Researcher: The target is an HTH iclR-type domain-containing protein from Alphaproteobacteria, possibly just one domain of it.

Target sequence: MTDLLKTDPEHQKNNNHIPDWQNHVLAILASLAASRQTITYADLADLAALPSPHRIHKLADYLEQLIAEDITASRPVRAAVVISKRDHGLPADGFFDCCSGHGLIPDAGESRQALHARLLTAIYQLSSSD

Starting minibinder: NETLEEILERIKGYPEAYIKLLRIRAMIRRAKESGSFDREAREEIREAAEGVAELLRARGEDEAAREFLRIFRREMRAA

Modeller: Every structure and effect discussed here is computed, not measured.

Researcher: The first mutant changes the binder's proline 15 to threonine and isoleucine 19 to leucine, both in helix 2. The starting design has no reliable placement, so neither has known contacts. Is predicted binding better?

Modeller: No, worse. The mutant also lacks a dependable pose, so contacts cannot explain it. The start remains the working design.

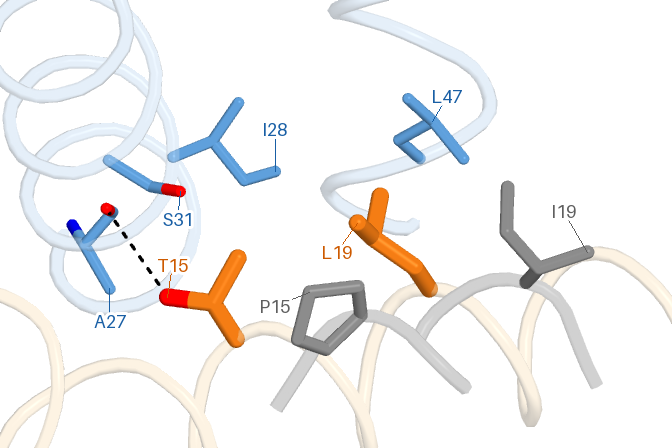
Proline 15 to threonine and isoleucine 19 to leucine near target Ala27, Ile28, Ser31 and Leu47, with the old binder overlaid on the new pose (old side chains gray, new orange, target blue). In every panel, a dashed line is a polar contact in that particular model; a bond that most other predictions lack is treated as absent in the text.

Researcher: Take tyrosine 18 to arginine with arginine 23 to tryptophan, in the same helix, again without known contacts. I claim this improves predicted binding. Agree?

Modeller: I disagree; it comes out worse. An aromatic ring and a positive charge effectively trade places, but no clear interface emerges.

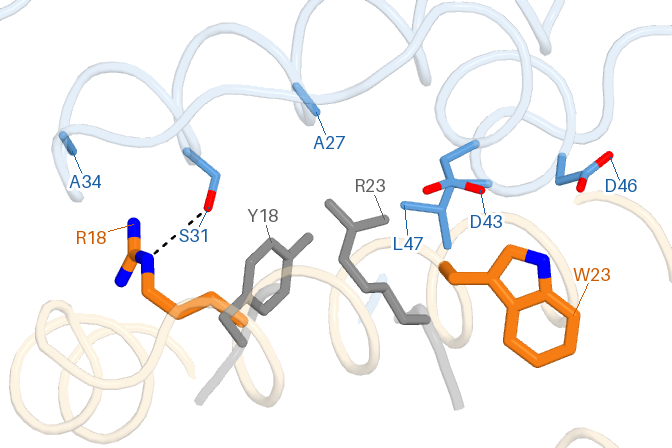
Tyrosine 18 to arginine and arginine 23 to tryptophan, with target Ala27, Ser31, Ala34, Asp43, Asp46 and Leu47.

Researcher: Does isoleucine 19 to lysine, with alanine 58 to tyrosine in helix 3, reduce predicted affinity?

Modeller: Yes, it does. Burying a lysine would be costly, but with placement uncertain before and after, that is only a guess.

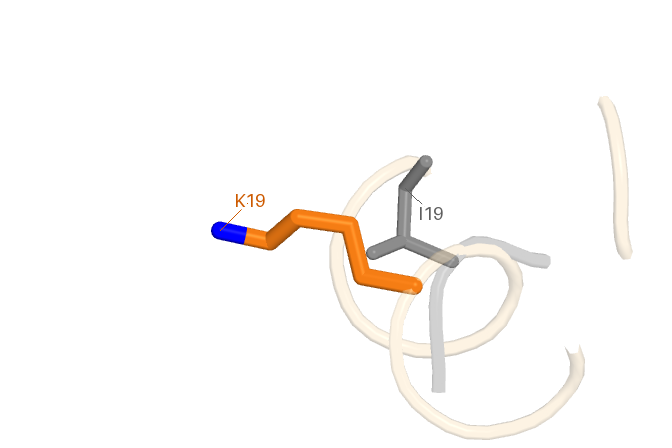
Isoleucine 19 to lysine, with the old binder overlaid on the new pose and no target residue close enough to draw.

Researcher: Do glutamate 16 to glutamine and leucine 22 to tryptophan, both in helix 2, loosen the modelled hold?

Modeller: Yes, it loosens. Removing a charge and adding a bulky ring still yields no trustworthy pose to interpret.

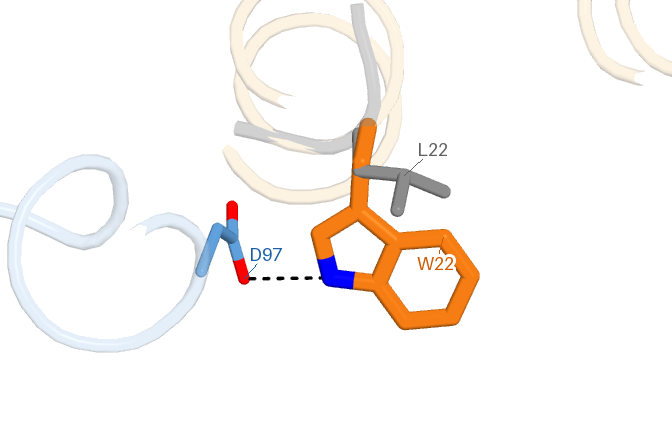
Leucine 22 to tryptophan near target Asp97, with the old binder overlaid on the new pose.

Researcher: Is tyrosine 18 to glutamate with arginine 25 to isoleucine, also in helix 2, a predicted upgrade?

Modeller: No, a downgrade. The binder becomes more negative, but its placement stays too uncertain to give a reason.

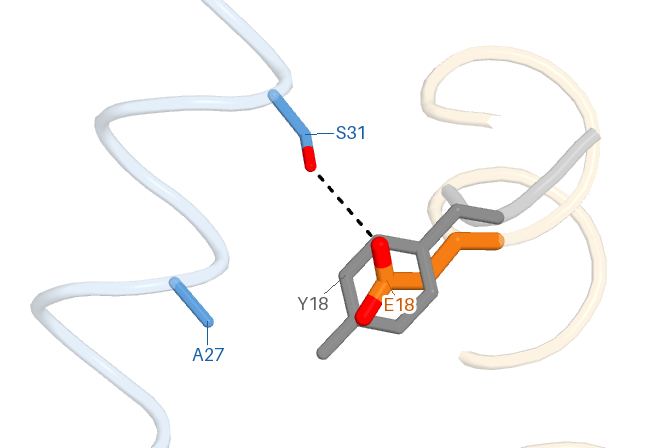
Tyrosine 18 to glutamate, with target Ala27 and Ser31.

Researcher: Do lysine 12 to leucine, in a loop, and arginine 29 to glutamate, in helix 2, push expected affinity up or down?

Modeller: Down. Two positive charges go, with no credible contacts to show whether that matters. The working design is still the start.

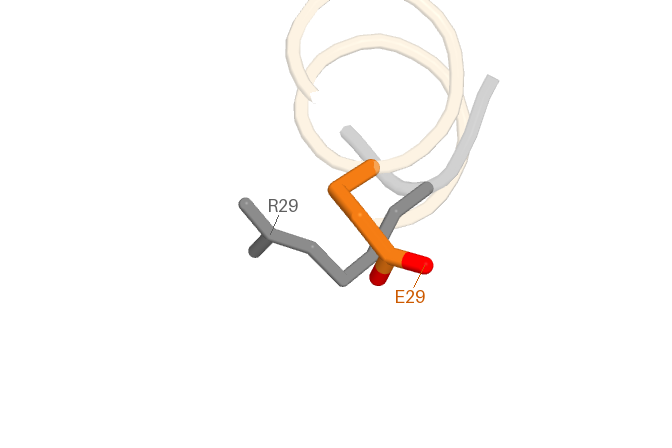
Arginine 29 to glutamate, with the old binder overlaid on the new pose and no target residue close enough to draw.

Researcher: Neither has known partners, but is predicted binding better with glutamate 16 to histidine and arginine 29 to methionine?

Modeller: Yes, better, and this becomes the working design. A definite pose appears, with His16 resting against the target's Ser35, while Met29 makes no lasting contact. A histidine ring may suit that small polar residue, but the substitutions come together, so neither earns separate credit.

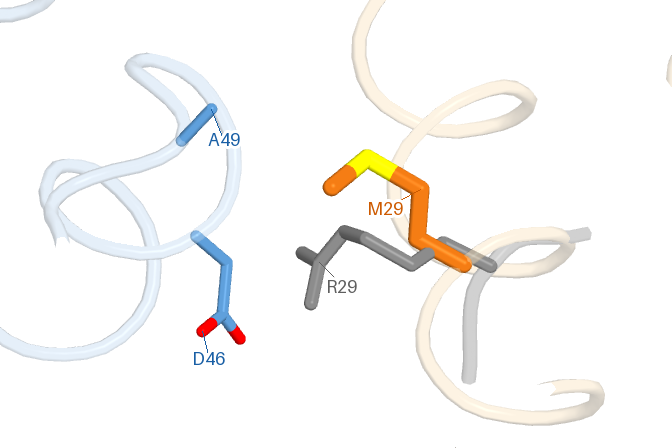
Arginine 29 to methionine, with target Asp46 and Ala49.

Researcher: The binder's Glu5, in helix 1, has no consistent contact with the target. Suppose I claim glutamate 5 to leucine improves predicted binding.

Modeller: I disagree; it fares worse, and the pose becomes uncertain. No direct contact of Glu5 accounts for that. We keep the glutamate for now.

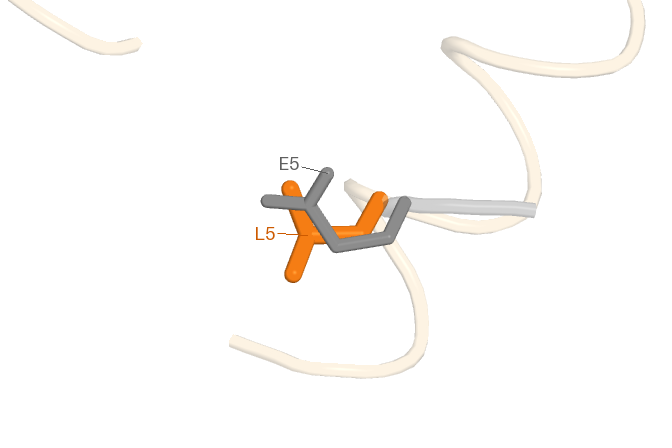
Glutamate 5 to leucine, with no target residue close enough to draw.

Researcher: Next are glutamate 9 to alanine and proline 15 to glycine. Glu9, in helix 1, has no steady partner, while Pro15 lies against the target's Ser31 and Ala34. Does predicted affinity fall?

Modeller: Yes, sharply, and the defined pose is lost. Glycine removes the ring that covered those small residues and may loosen the start of helix 2, although Ala9 could contribute.

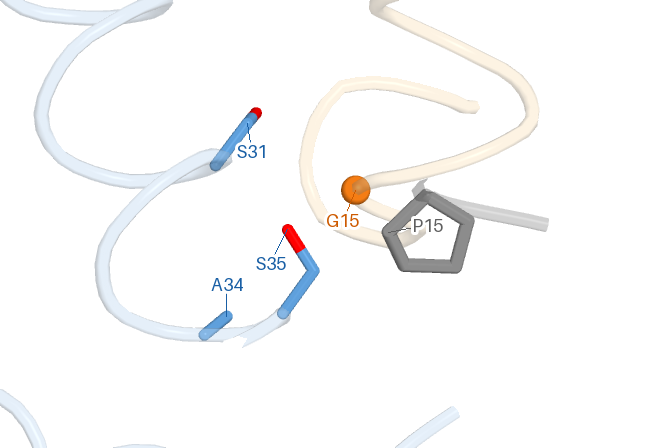
Proline 15 to glycine, with target Ser31, Ala34 and Ser35.

Researcher: Consider histidine 16 to leucine with arginine 25 to tyrosine. His16 touches the target's Ser35, and Arg25 hydrogen-bonds to the backbone of its Leu47. Does the modelled hold weaken?

Modeller: Yes, greatly, leaving no reliable placement. Leucine lacks histidine's polar ring, and tyrosine may not reproduce arginine's backbone bond. Either could be responsible.

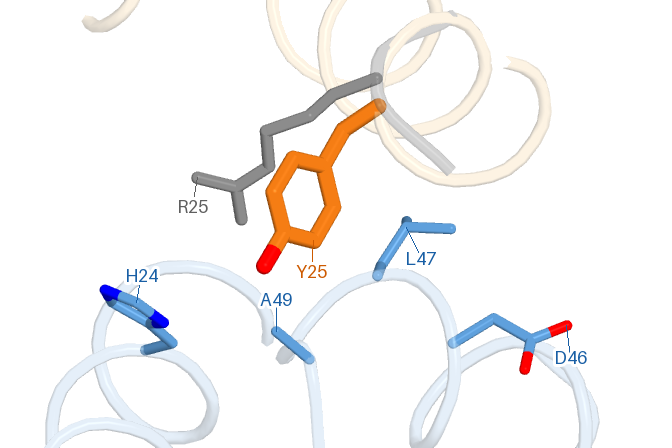
Arginine 25 to tyrosine near target His24, Asp46, Leu47 and Ala49, with the mutant overlaid on the earlier pose.

Researcher: Now pair glutamate 5 to leucine with leucine 8 to alanine. Neither old residue in helix 1 steadily touches the target. Is that a predicted upgrade?

Modeller: Yes, a large one, and both are carried forward. The pose shifts and Leu5 settles against the target's His24, while Ala8 makes no stable contact. Since Leu5 alone fared worse, Ala8 makes the difference here, perhaps by leaving room for a pose in which leucine reaches the histidine ring. We have no mutant with Ala8 alone.

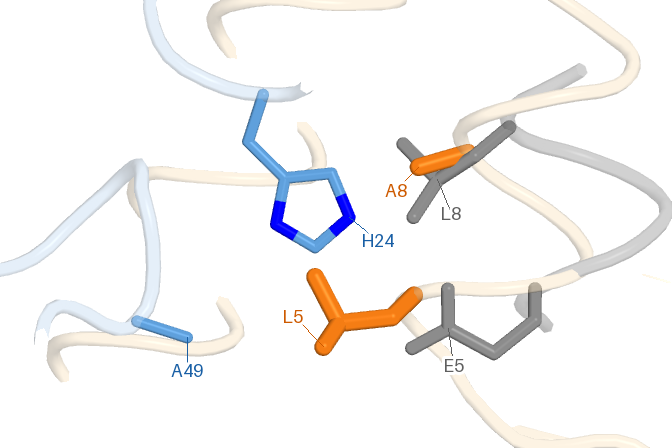
Glutamate 5 to leucine and leucine 8 to alanine, with target His24 and Ala49.

Researcher: The binder's Ile19 now sits against the target's Ile28, Ser31 and Leu32. Does isoleucine 19 to leucine move expected affinity up or down?

Modeller: Up, so it joins the working design. Leu19 keeps the contacts with Ser31 and Leu32 but leaves Ile28. Elsewhere, the binder's Glu9 gains a hydrogen bond to the target's His24, and its Arg23 loses a salt bridge to Asp43. Leucine's different branching may seat the helix better on this largely nonpolar patch. Its earlier setback came alongside Thr15, in a binder with no settled pose, so context seems to matter.

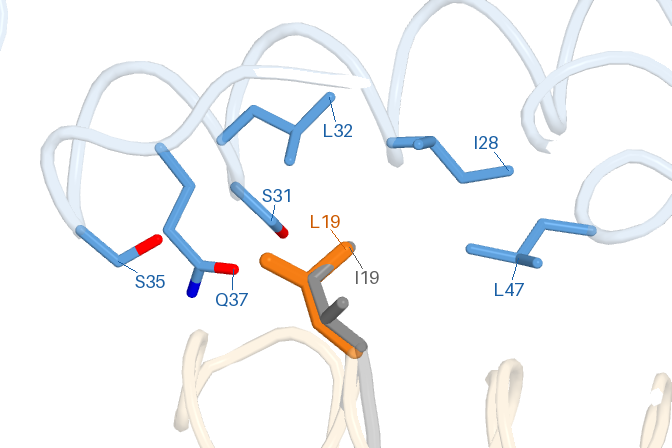
Isoleucine 19 to leucine, with target Ile28, Ser31, Leu32, Ser35, Gln37 and Leu47.

Researcher: Take tyrosine 18 to phenylalanine with arginine 30 to glutamate. Tyr18 covers the target's Ala27, Ile28 and Ser31, and Arg30 forms salt bridges with its Asp43 and Asp46. Is predicted binding better?

Modeller: No, far worse, with no dependable pose. Phenylalanine keeps the ring, whereas glutamate would face two like charges. Repulsion is the likelier cause, though the lost hydroxyl is not tested separately.

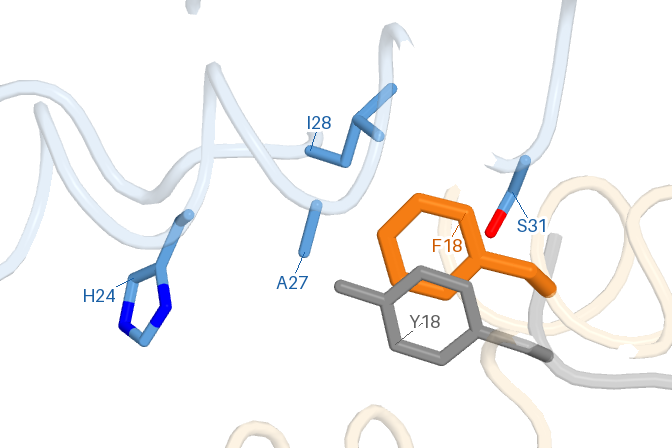
Tyrosine 18 to phenylalanine near target His24, Ala27, Ile28 and Ser31, with the mutant overlaid on the earlier pose.

Researcher: Try tyrosine 18 to glutamate with arginine 23 to glutamine. Tyr18 has those same contacts, while Arg23 hydrogen-bonds to the target's Gln37 and leans on its Leu47. I claim a predicted improvement. Agree?

Modeller: I disagree; it is much worse, and the placement becomes unclear. Glutamate would put a charge on a mostly nonpolar surface, and glutamine has less reach than arginine. This pair cannot separate the two effects.

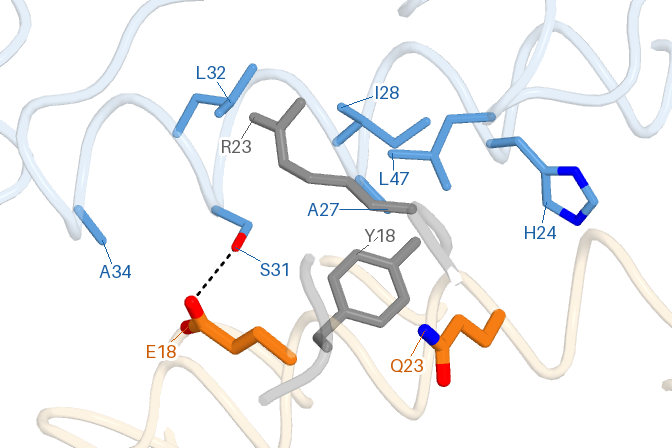
Tyrosine 18 to glutamate and arginine 23 to glutamine, with target His24, Ala27, Ile28, Ser31, Leu32, Ala34 and Leu47.

Researcher: Does arginine 23 to glutamine alone, at that contact with the target's Gln37 and Leu47, reduce predicted affinity?

Modeller: Yes, severely, and again no clear pose remains. This substitution is enough by itself, so the previous result says little about Glu18. Arginine's long chain probably lets it lie along Leu47 while reaching Gln37, and its charge may suit the nearby aspartates.

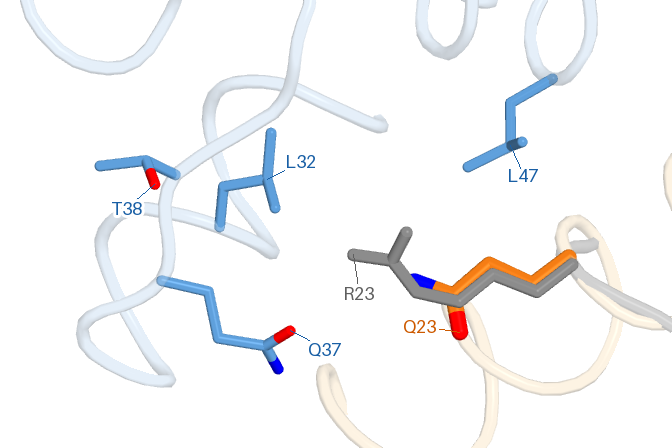
Arginine 23 to glutamine near target Leu32, Gln37, Thr38 and Leu47, with the mutant overlaid on the earlier pose.

Researcher: What about leucine 19 to arginine with arginine 25 to glycine? Leu19 meets the target's Ser31 and Leu32, while Arg25 now only grazes its Asp46 and Ala49. Does the modelled hold loosen?

Modeller: Yes, substantially, and the pose is no longer reliable. Arginine would crowd a charge against Leu32, and glycine may destabilize helix 2, so the blame could be shared.

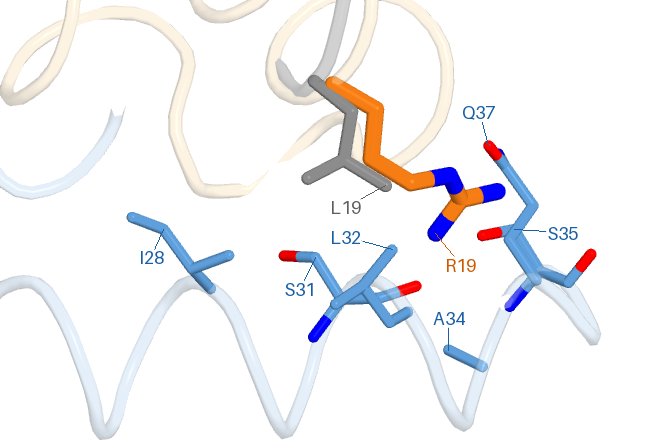
Leucine 19 to arginine near target Ile28, Ser31, Leu32, Ala34, Ser35 and Gln37, with the mutant overlaid on the earlier pose.

Researcher: Which design comes out best overall?

Modeller: The one carrying Leu5, Ala8, His16, Leu19 and Met29. Its predicted binding is far better than the start's, and its interface is confidently modelled.

Final sequence: NETLLEIAERIKGYPHAYLKLLRIRAMIMRAKESGSFDREAREEIREAAEGVAELLRARGEDEAAREFLRIFRREMRAA

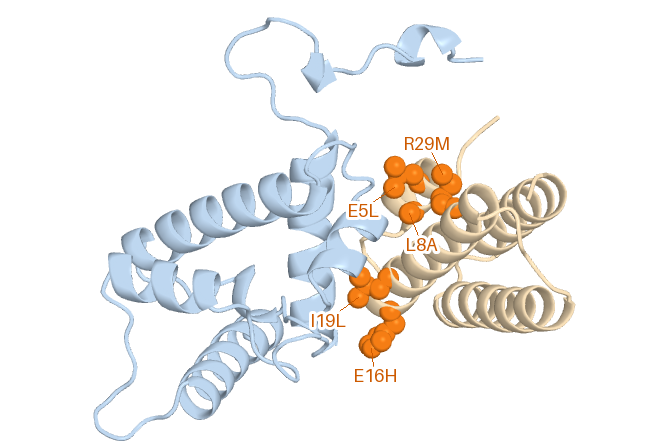
The whole final complex, with the target pale blue, the binder pale orange and side chains that differ from the start as orange spheres.

Researcher: What does this target want from a binder?

Modeller: The predictions favor a helix with a largely nonpolar face. The binder's Tyr18, Leu19 and Leu22 together cover the target's Ala27, Ile28, Ser31, Leu32 and Leu47, with leucine preferred over isoleucine at 19. The rings of Pro15 and His16 meet the target's small Ser31, Ala34 and Ser35.

Long, positive side chains are favored at the polar edge: binder Arg23 for target Gln37 and Leu47, and Arg30 for Asp43 and Asp46. From helix 1, Leu5 and Glu9 engage the target's His24, with the leucine helping only alongside the small Ala8.

The clearest thing to avoid is shortening Arg23 to glutamine. Paired substitutions also argue, less firmly, against charges at 18 or 19, an acid at 30, and glycine in helix 2.